Student: How does a nanobody grip a helical surface where greasy and aromatic side chains lie among amides and charges? It has to cover the former without leaving the latter short of partners.

The target is a HEPN domain-containing protein from Aestuariivivens: MKNQSTQLFEKAFKNLTEANKELYRPEEDIIAYSICKNSQMAIMNFLKGYLSKRGVNPDAYKTIDQLFDKCKTLNKNFEKIDLSNLNCTNHEMDSRYCHEVSKINTCFATANNLYAFLKDEKELTS

The starting nanobody is: QVQLQESGGGLVQAGGSLRLTCALSERTSRRYTMGWFRQPPGKEREFVASLNWNIGITHYTDSVKGRFTISRDNAENTLYLQMNSLKTEDTAVYYCAANAGGIERRSSPEYYWGQGTQVTVSS

Predicted structure:
């Protein structure tokens, strides 16, 4: 049985790859909601996975901002991550506000950058 | 500022092979997605392939799947497109692209673009 942090990191990676695959569907078939929703879920699950790894109950936090603030108290290097351009996170997992291509790319790019950060910090495996 | 330069284009007989190279002027983060687009004569630029190295996923347009392979050389900061079993409809100017984040099927002026390299496939 995998521990909670490992399960959350795996779920986050699945969310990230699903968002990436949606980007490459034919233009008329792209569902912007799905890309931003999966990107937001990836971000949330990465942050929850980190908290769980550090012994913090991730269920105590409801929003990406709350999760991120807690992560920053545990590791100041999280201040290097920029979530301010994630226009779709301000509305309770509802990404219907992400209709423009540049917003879709920003949503995915943010999730992708968080994954790269966690890899660079060697947090995903040990 | 990333600058991209394609090379390796030329004239080749149908059924032949070419390998395109895209040299990057400076190191890019593994976070960058790299891609190839092409512009056939009289047509709009269209997606060919992409590589998101951070997550290890490649995408190909259906018409090249199984024939073309995108790859990247870490040591040389170079992107490749190996094109096998070439067909006359593969004739196009091929462009290398890069974006910090994703590259989707639609071309975008926000990507970094190379100048293009001509590939001509004769029957």
């Amino acid at each position: 049985m995998k521990n909670q942090s490992t399960q959350l990191f795996e779920k986050a990676f699945k969310n990230l790859t699903e968002a990436n695959k949606e980007l490459y569907r034919p233009e008329e078939d792209i569902i912007a909601y799905s890309i931003c929703k999966n990107s937001q879920m990836a971000i949330m699950n990465f942050l929850k996975g980190y908290l769980s790894k550090r012994g913090v109950n991730p269920d105590a936090y409801k929003t990406i901002d709350q999760l991120f603030d807690k992560c920053k108290t545990l590791n100041k290097n999280f201040e290097k991550i920029d979530l301010s351009n994630l226009n779709c996170t301000n509305h309770e997992m509802d990404s219907r506000y992400c209709h423009e291509v540049s917003k879709i790319n920003t949503c995915f790019a943010t999730a992708n950058n968080l994954y790269a950060f966690l890899k660079d910090e060697k947090e995903l495996t040990s | 500022q990333v600058q991209l330069q394609e090379s390796g284009g030329g004239l080749v007989q149908a059924g032949g092979s070419l390998r395109l190279t895209c040299a990057l002027s400076e190191r890019t983060s593994r976070r960058y997605t790299m891609g190839w687009f092409r512009q056939p004569p009289g047509k709009e630029r269209e997606f060919v392939a992409s590589l998101n190295w951070n997550i290890g996923i490649t995408h190909y347009t259906d018409s090249v799947k199984g024939r073309f392979t995108i790859s990247r050389d870490n040591a040389e900061n170079t992107l490749y497109l190996q094109m096998n079993s070439l067909k006359t409809e593969d004739t196009a100017v091929y462009y290398c692209a890069a974006n910090a984040g994703g590259i989707e099927r639609r071309s975008s002026p926000e990507y970094y673009w190379g100048q293009g390299t001509q590939v001509t496939v004769s029957s």

Tutor: We can examine that one replacement at a time, numbering each chain sequentially rather than by an antibody scheme. All structures and changes in binding here are predictions, not measurements.

Student: Take N52H in the binder's CDR2. Asn52 only grazes target Asn20, Phe108 and Asn112.

Tutor: Predicted binding is greatly reduced, and no reliable bound arrangement emerges. The histidine ring may be too bulky for the space the amide occupies.

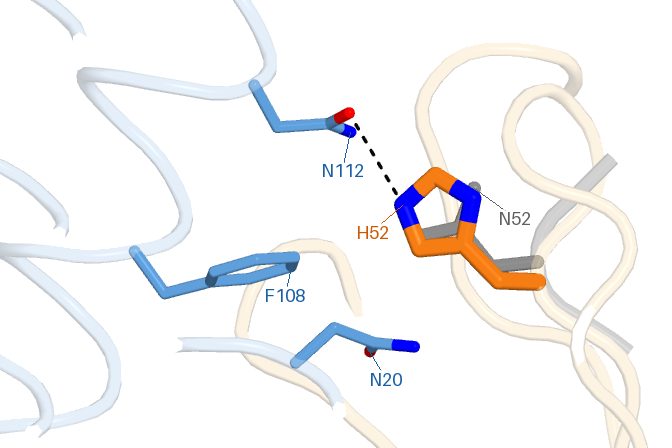
N52H beside target Asn20, Phe108 and Asn112, with the old side chain gray, the new one orange and target residues blue. Throughout, dashed lines are the polar contacts of just the one model drawn; some don't hold up in repeat predictions, and the text doesn't count them.

Student: What about N52Y, at that same lightly touching position?

Tutor: It is predicted to destabilize the complex severely. Again there is no dependable pose to inspect, but the loss with both rings suggests that room is limited.

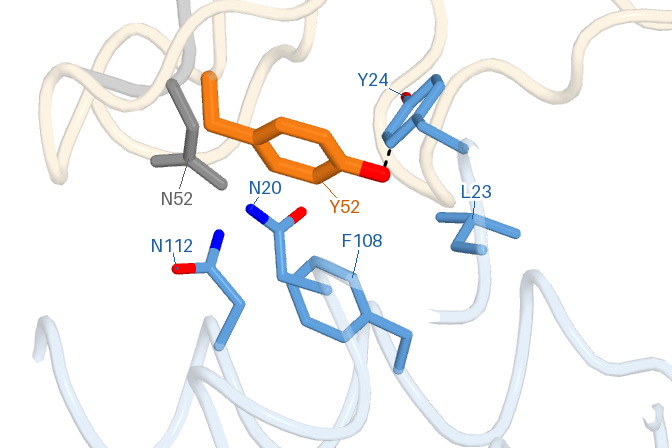
N52Y with target Asn20, Leu23, Tyr24, Phe108 and Asn112.

Student: In CDR2, Asn54 hydrogen-bonds to target Asn112 and Lys119 and rests against Tyr115 and Ala116. What does N54V do?

Tutor: Predicted binding is improved, making this the best design so far. Val54 gives up the side-chain hydrogen bonds but keeps the contacts with target Tyr115 and Ala116 and a backbone bond to Lys119. Binder Ile55 trades target Tyr115 for Phe108. A nonpolar side chain probably suits the ring and methyl group beside position 54 better than an amide, which is costly to strip of water.

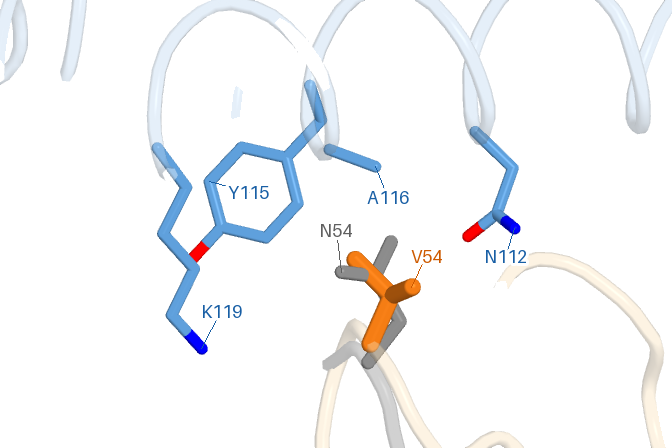
N54V with target Asn112, Tyr115, Ala116 and Lys119.

Student: Keeping Val54, what happens with Y32S? Tyr32, in CDR1, has no lasting contact with the target.

Tutor: That variant has reduced predicted binding. Serine makes no lasting contact either, so the interface offers no explanation. Perhaps the ring supports the loop.

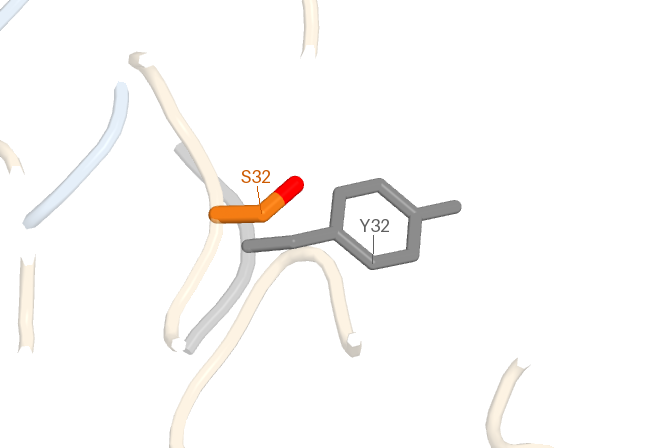
Y32S, with no target residue near enough to draw.

Student: And N99D in CDR3, where Asn99 just brushes target Asn105?

Tutor: The replacement is predicted to destabilize the complex greatly, leaving no trustworthy pose. Aspartate is about the size of asparagine, so the new charge or the lost hydrogen-bond donor is the likelier cause.

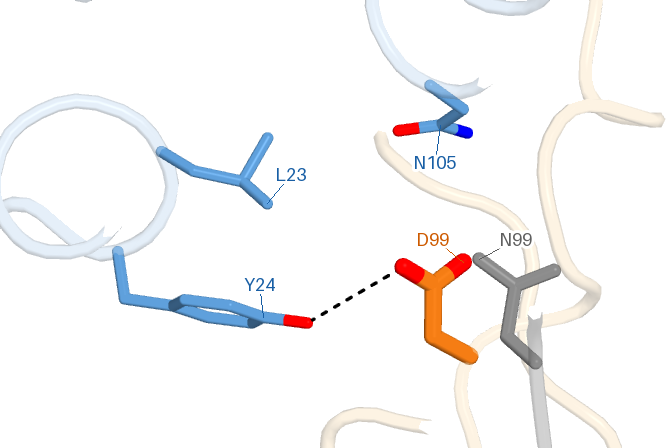
N99D with target Leu23, Tyr24 and Asn105.

Student: How does I57V+G101Y fare? Ile57 in CDR2 lies against target Thr17, while Gly101 in CDR3 skims target Asn105, Phe108 and Ala109.

Tutor: Predicted binding is reduced. Tyr101 settles against target Asn105, Thr106 and Ala109, but Val57 leaves Thr17 and only grazes Asn20. Among other shifts, binder Arg31 loses its backbone hydrogen bond to target Asn112. The losses may outweigh the added packing, though neither replacement can be blamed alone.

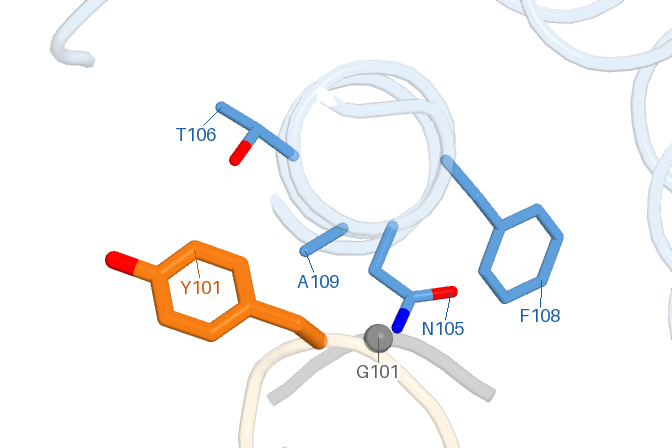
G101Y with target Asn105, Thr106, Phe108 and Ala109.

Student: Arg31 in CDR1 has that backbone bond to target Asn112 and also touches Ala116. What about R31Q?

Tutor: Predicted binding is sharply reduced, with no convincing placement of the nanobody. Glutamine offers the same backbone, which suggests that arginine's length or charge matters too.

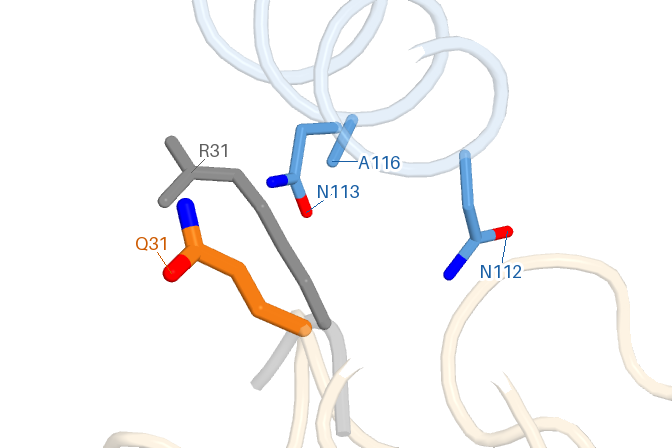
R31Q with target Asn112, Asn113 and Ala116.

Student: What does T33Y do? Thr33 in CDR1 makes only glancing contact with target Tyr24.

Tutor: It is predicted to destabilize the complex strongly, and the pose becomes uncertain. A large ring here might crowd the binder residues already gathered around target Tyr24.

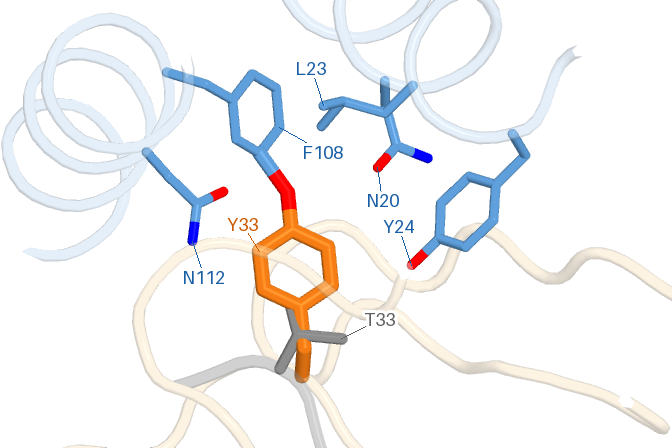
T33Y with target Asn20, Leu23, Tyr24, Phe108 and Asn112.

Student: Back at binder Arg31, next to target Asn112 and Ala116, what about R31P?

Tutor: Predicted binding is greatly reduced, and no reliable pose is found. Proline removes the long cationic side chain, as glutamine does, and may also distort the loop's backbone.

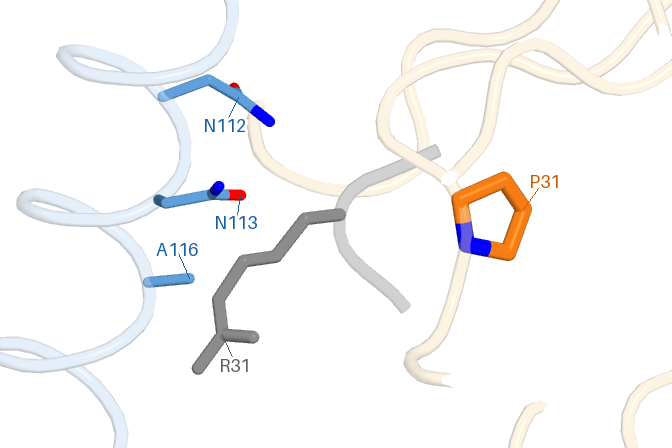
R31P laid onto the earlier design's pose, with target Asn112, Asn113 and Ala116.

Student: Consider I55L+E104V. Ile55 in CDR2 sits against target Phe13, Leu16 and Phe108, and Glu104 in CDR3 scarcely reaches target Leu23 and Tyr24.

Tutor: The pair is predicted to stabilize the complex greatly and joins Val54 in the best design so far. Leu55 keeps isoleucine's partners and adds target Asn20 and Tyr115, while the Val104 backbone hydrogen-bonds to target Tyr24. Binder Arg30 gains a salt bridge to target Asp120, though it also nears the like charge of Lys119. Leucine's branching may fit the hydrophobic patch better, and valine may avoid placing a charge beside nonpolar groups. Their contributions cannot be separated.

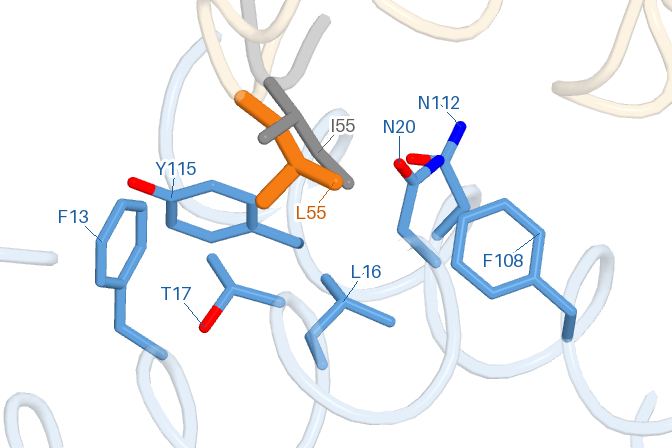
I55L with target Phe13, Leu16, Asn20, Phe108 and Tyr115 among its neighbours.

Student: Building on that, what about P109G? The binder's Pro109, in CDR3, has no persistent target contact.

Tutor: Predicted binding is improved, so this becomes the best design so far. Glycine has no persistent contact either, which leaves the gain unexplained. A more flexible backbone might let CDR3 settle more comfortably.

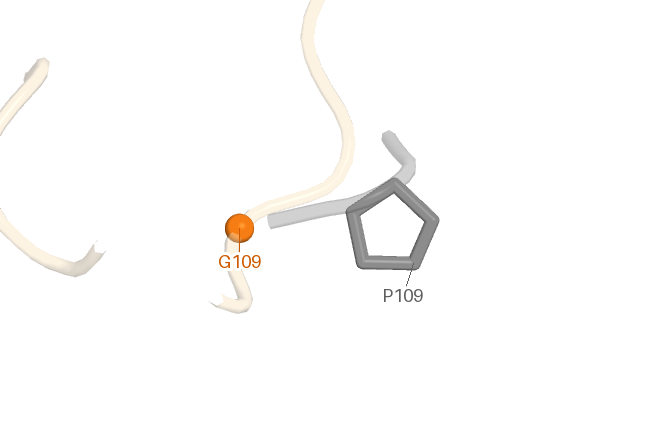
P109G, with the old binder laid onto the new pose and no target residue close enough to draw.

Student: How does Y32S behave in this background, where binder Tyr32 still has no steady partner on the target?

Tutor: Here it is predicted to destabilize the complex severely. Ser32 finds no partner, and contacts shift elsewhere: target Phe108, for example, loses binder Leu55 and gains Ile103. Losses in both backgrounds suggest that tyrosine helps shape the binding loops.

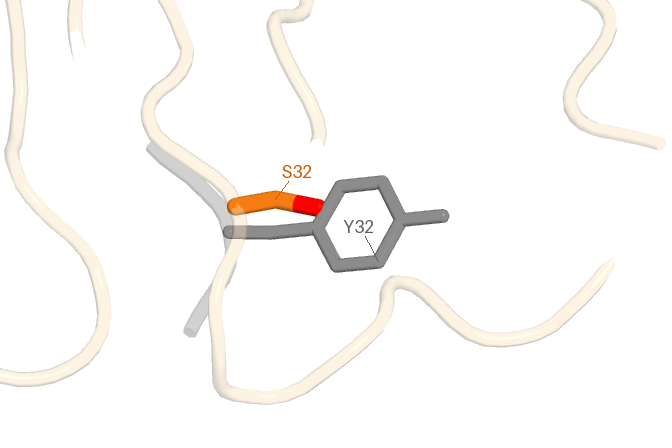
Y32S in the updated binder, with no target residue within drawing range.

Student: What of R31K+R105P? Arg31 now touches target Asn113 and retains its backbone bond to Asn112, while Arg105 in CDR3 leans on target Tyr24.

Tutor: Together they reduce predicted binding. Both new residues preserve those contacts, but amid other gains and losses, binder Phe47 parts from target Tyr24 and binder Leu55 from target Phe108. The cost may come from that rearrangement, and either replacement could be responsible.

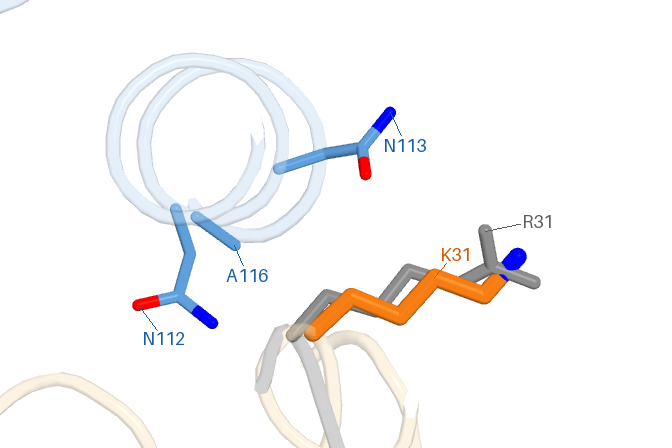
R31K with target Asn112, Asn113 and Ala116.

Student: And I103V? Ile103 in CDR3 lies against target Leu23 and Tyr24.

Tutor: Predicted binding is essentially unchanged, and Ile103 stays. Valine keeps both contacts and also meets target Phe108, so either branched hydrophobic side chain seems adequate.

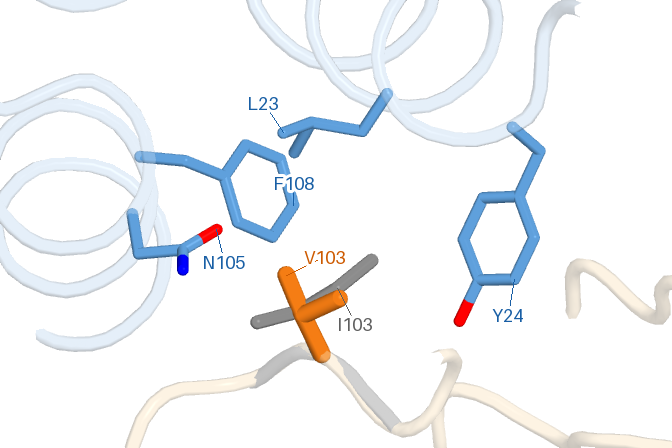
I103V with target Leu23, Tyr24, Asn105 and Phe108.

Student: What happens with R31I, given that arginine's contacts with target Asn112 and Asn113?

Tutor: This variant is predicted to destabilize the complex greatly. Ile31 holds no steady contact, binder Asn52 loses a hydrogen bond it now makes to target Asn112, and binder Val54 swaps packing against target Lys119 for a backbone bond. As the other replacements here suggest, arginine may help seat this whole edge of the interface.

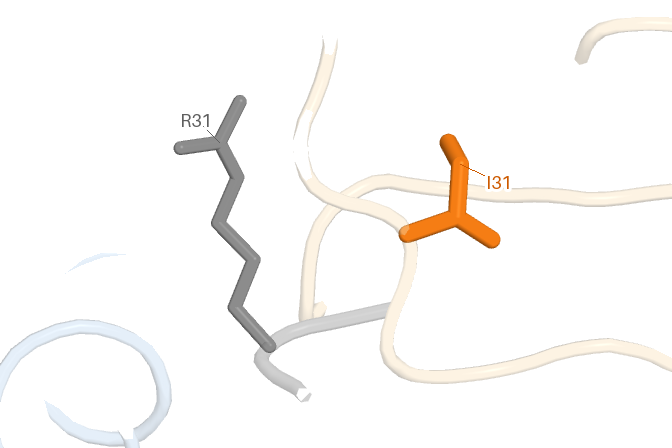
R31I, with the old binder laid onto the new pose and no target residue near enough to show.

Student: Which design comes out best overall?

Tutor: The one carrying N54V+I55L+E104V+P109G. Its predicted binding is greatly improved over the start, and its interface is modelled with confidence.

Its sequence is: QVQLQESGGGLVQAGGSLRLTCALSERTSRRYTMGWFRQPPGKEREFVASLNWVLGITHYTDSVKGRFTISRDNAENTLYLQMNSLKTEDTAVYYCAANAGGIVRRSSGEYYWGQGTQVTVSS

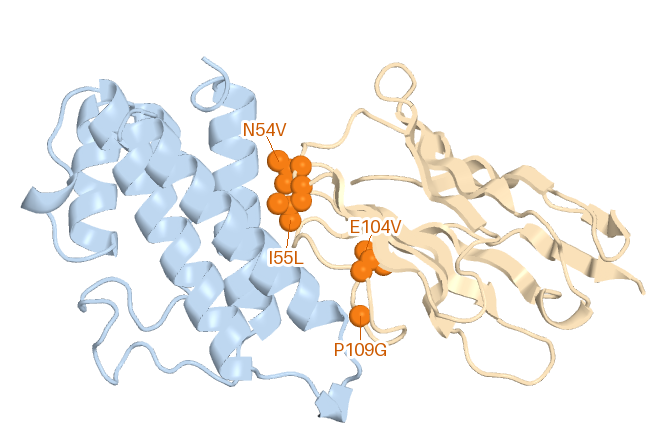
The whole final complex, with the target pale blue, the binder pale orange and side chains that differ from the start as orange spheres.

Student: So what does this target want from a binder?

Tutor: The predictions favor aliphatic side chains in CDR2: valine at 54 against target Tyr115 and Ala116, and leucine at 55 against target Phe13, Leu16 and Phe108. The evidence for leucine comes only in combination with valine at 104. Target Tyr24 is the other focus, surrounded by binder Phe47, Ser50, His59, Ile103 and Arg105, with hydrogen bonds from Ser50 and the Val104 backbone. Position 103 accepts isoleucine or valine.

Polar partners complete the modelled interface. Binder Asn52 and the Arg31 backbone bond to target Asn112, binder His59 bonds to target Asn20, and binder Arg30 and Arg106 pair with target Asp120 and Glu27, respectively.

Within the binder, the predictions favor keeping arginine at 31 and avoiding rings at 52, tyrosine at 33 and aspartate at 99, so a light contact need not mean a position is free to change. They also favor tyrosine at 32 and glycine at 109, although neither steadily touches the target.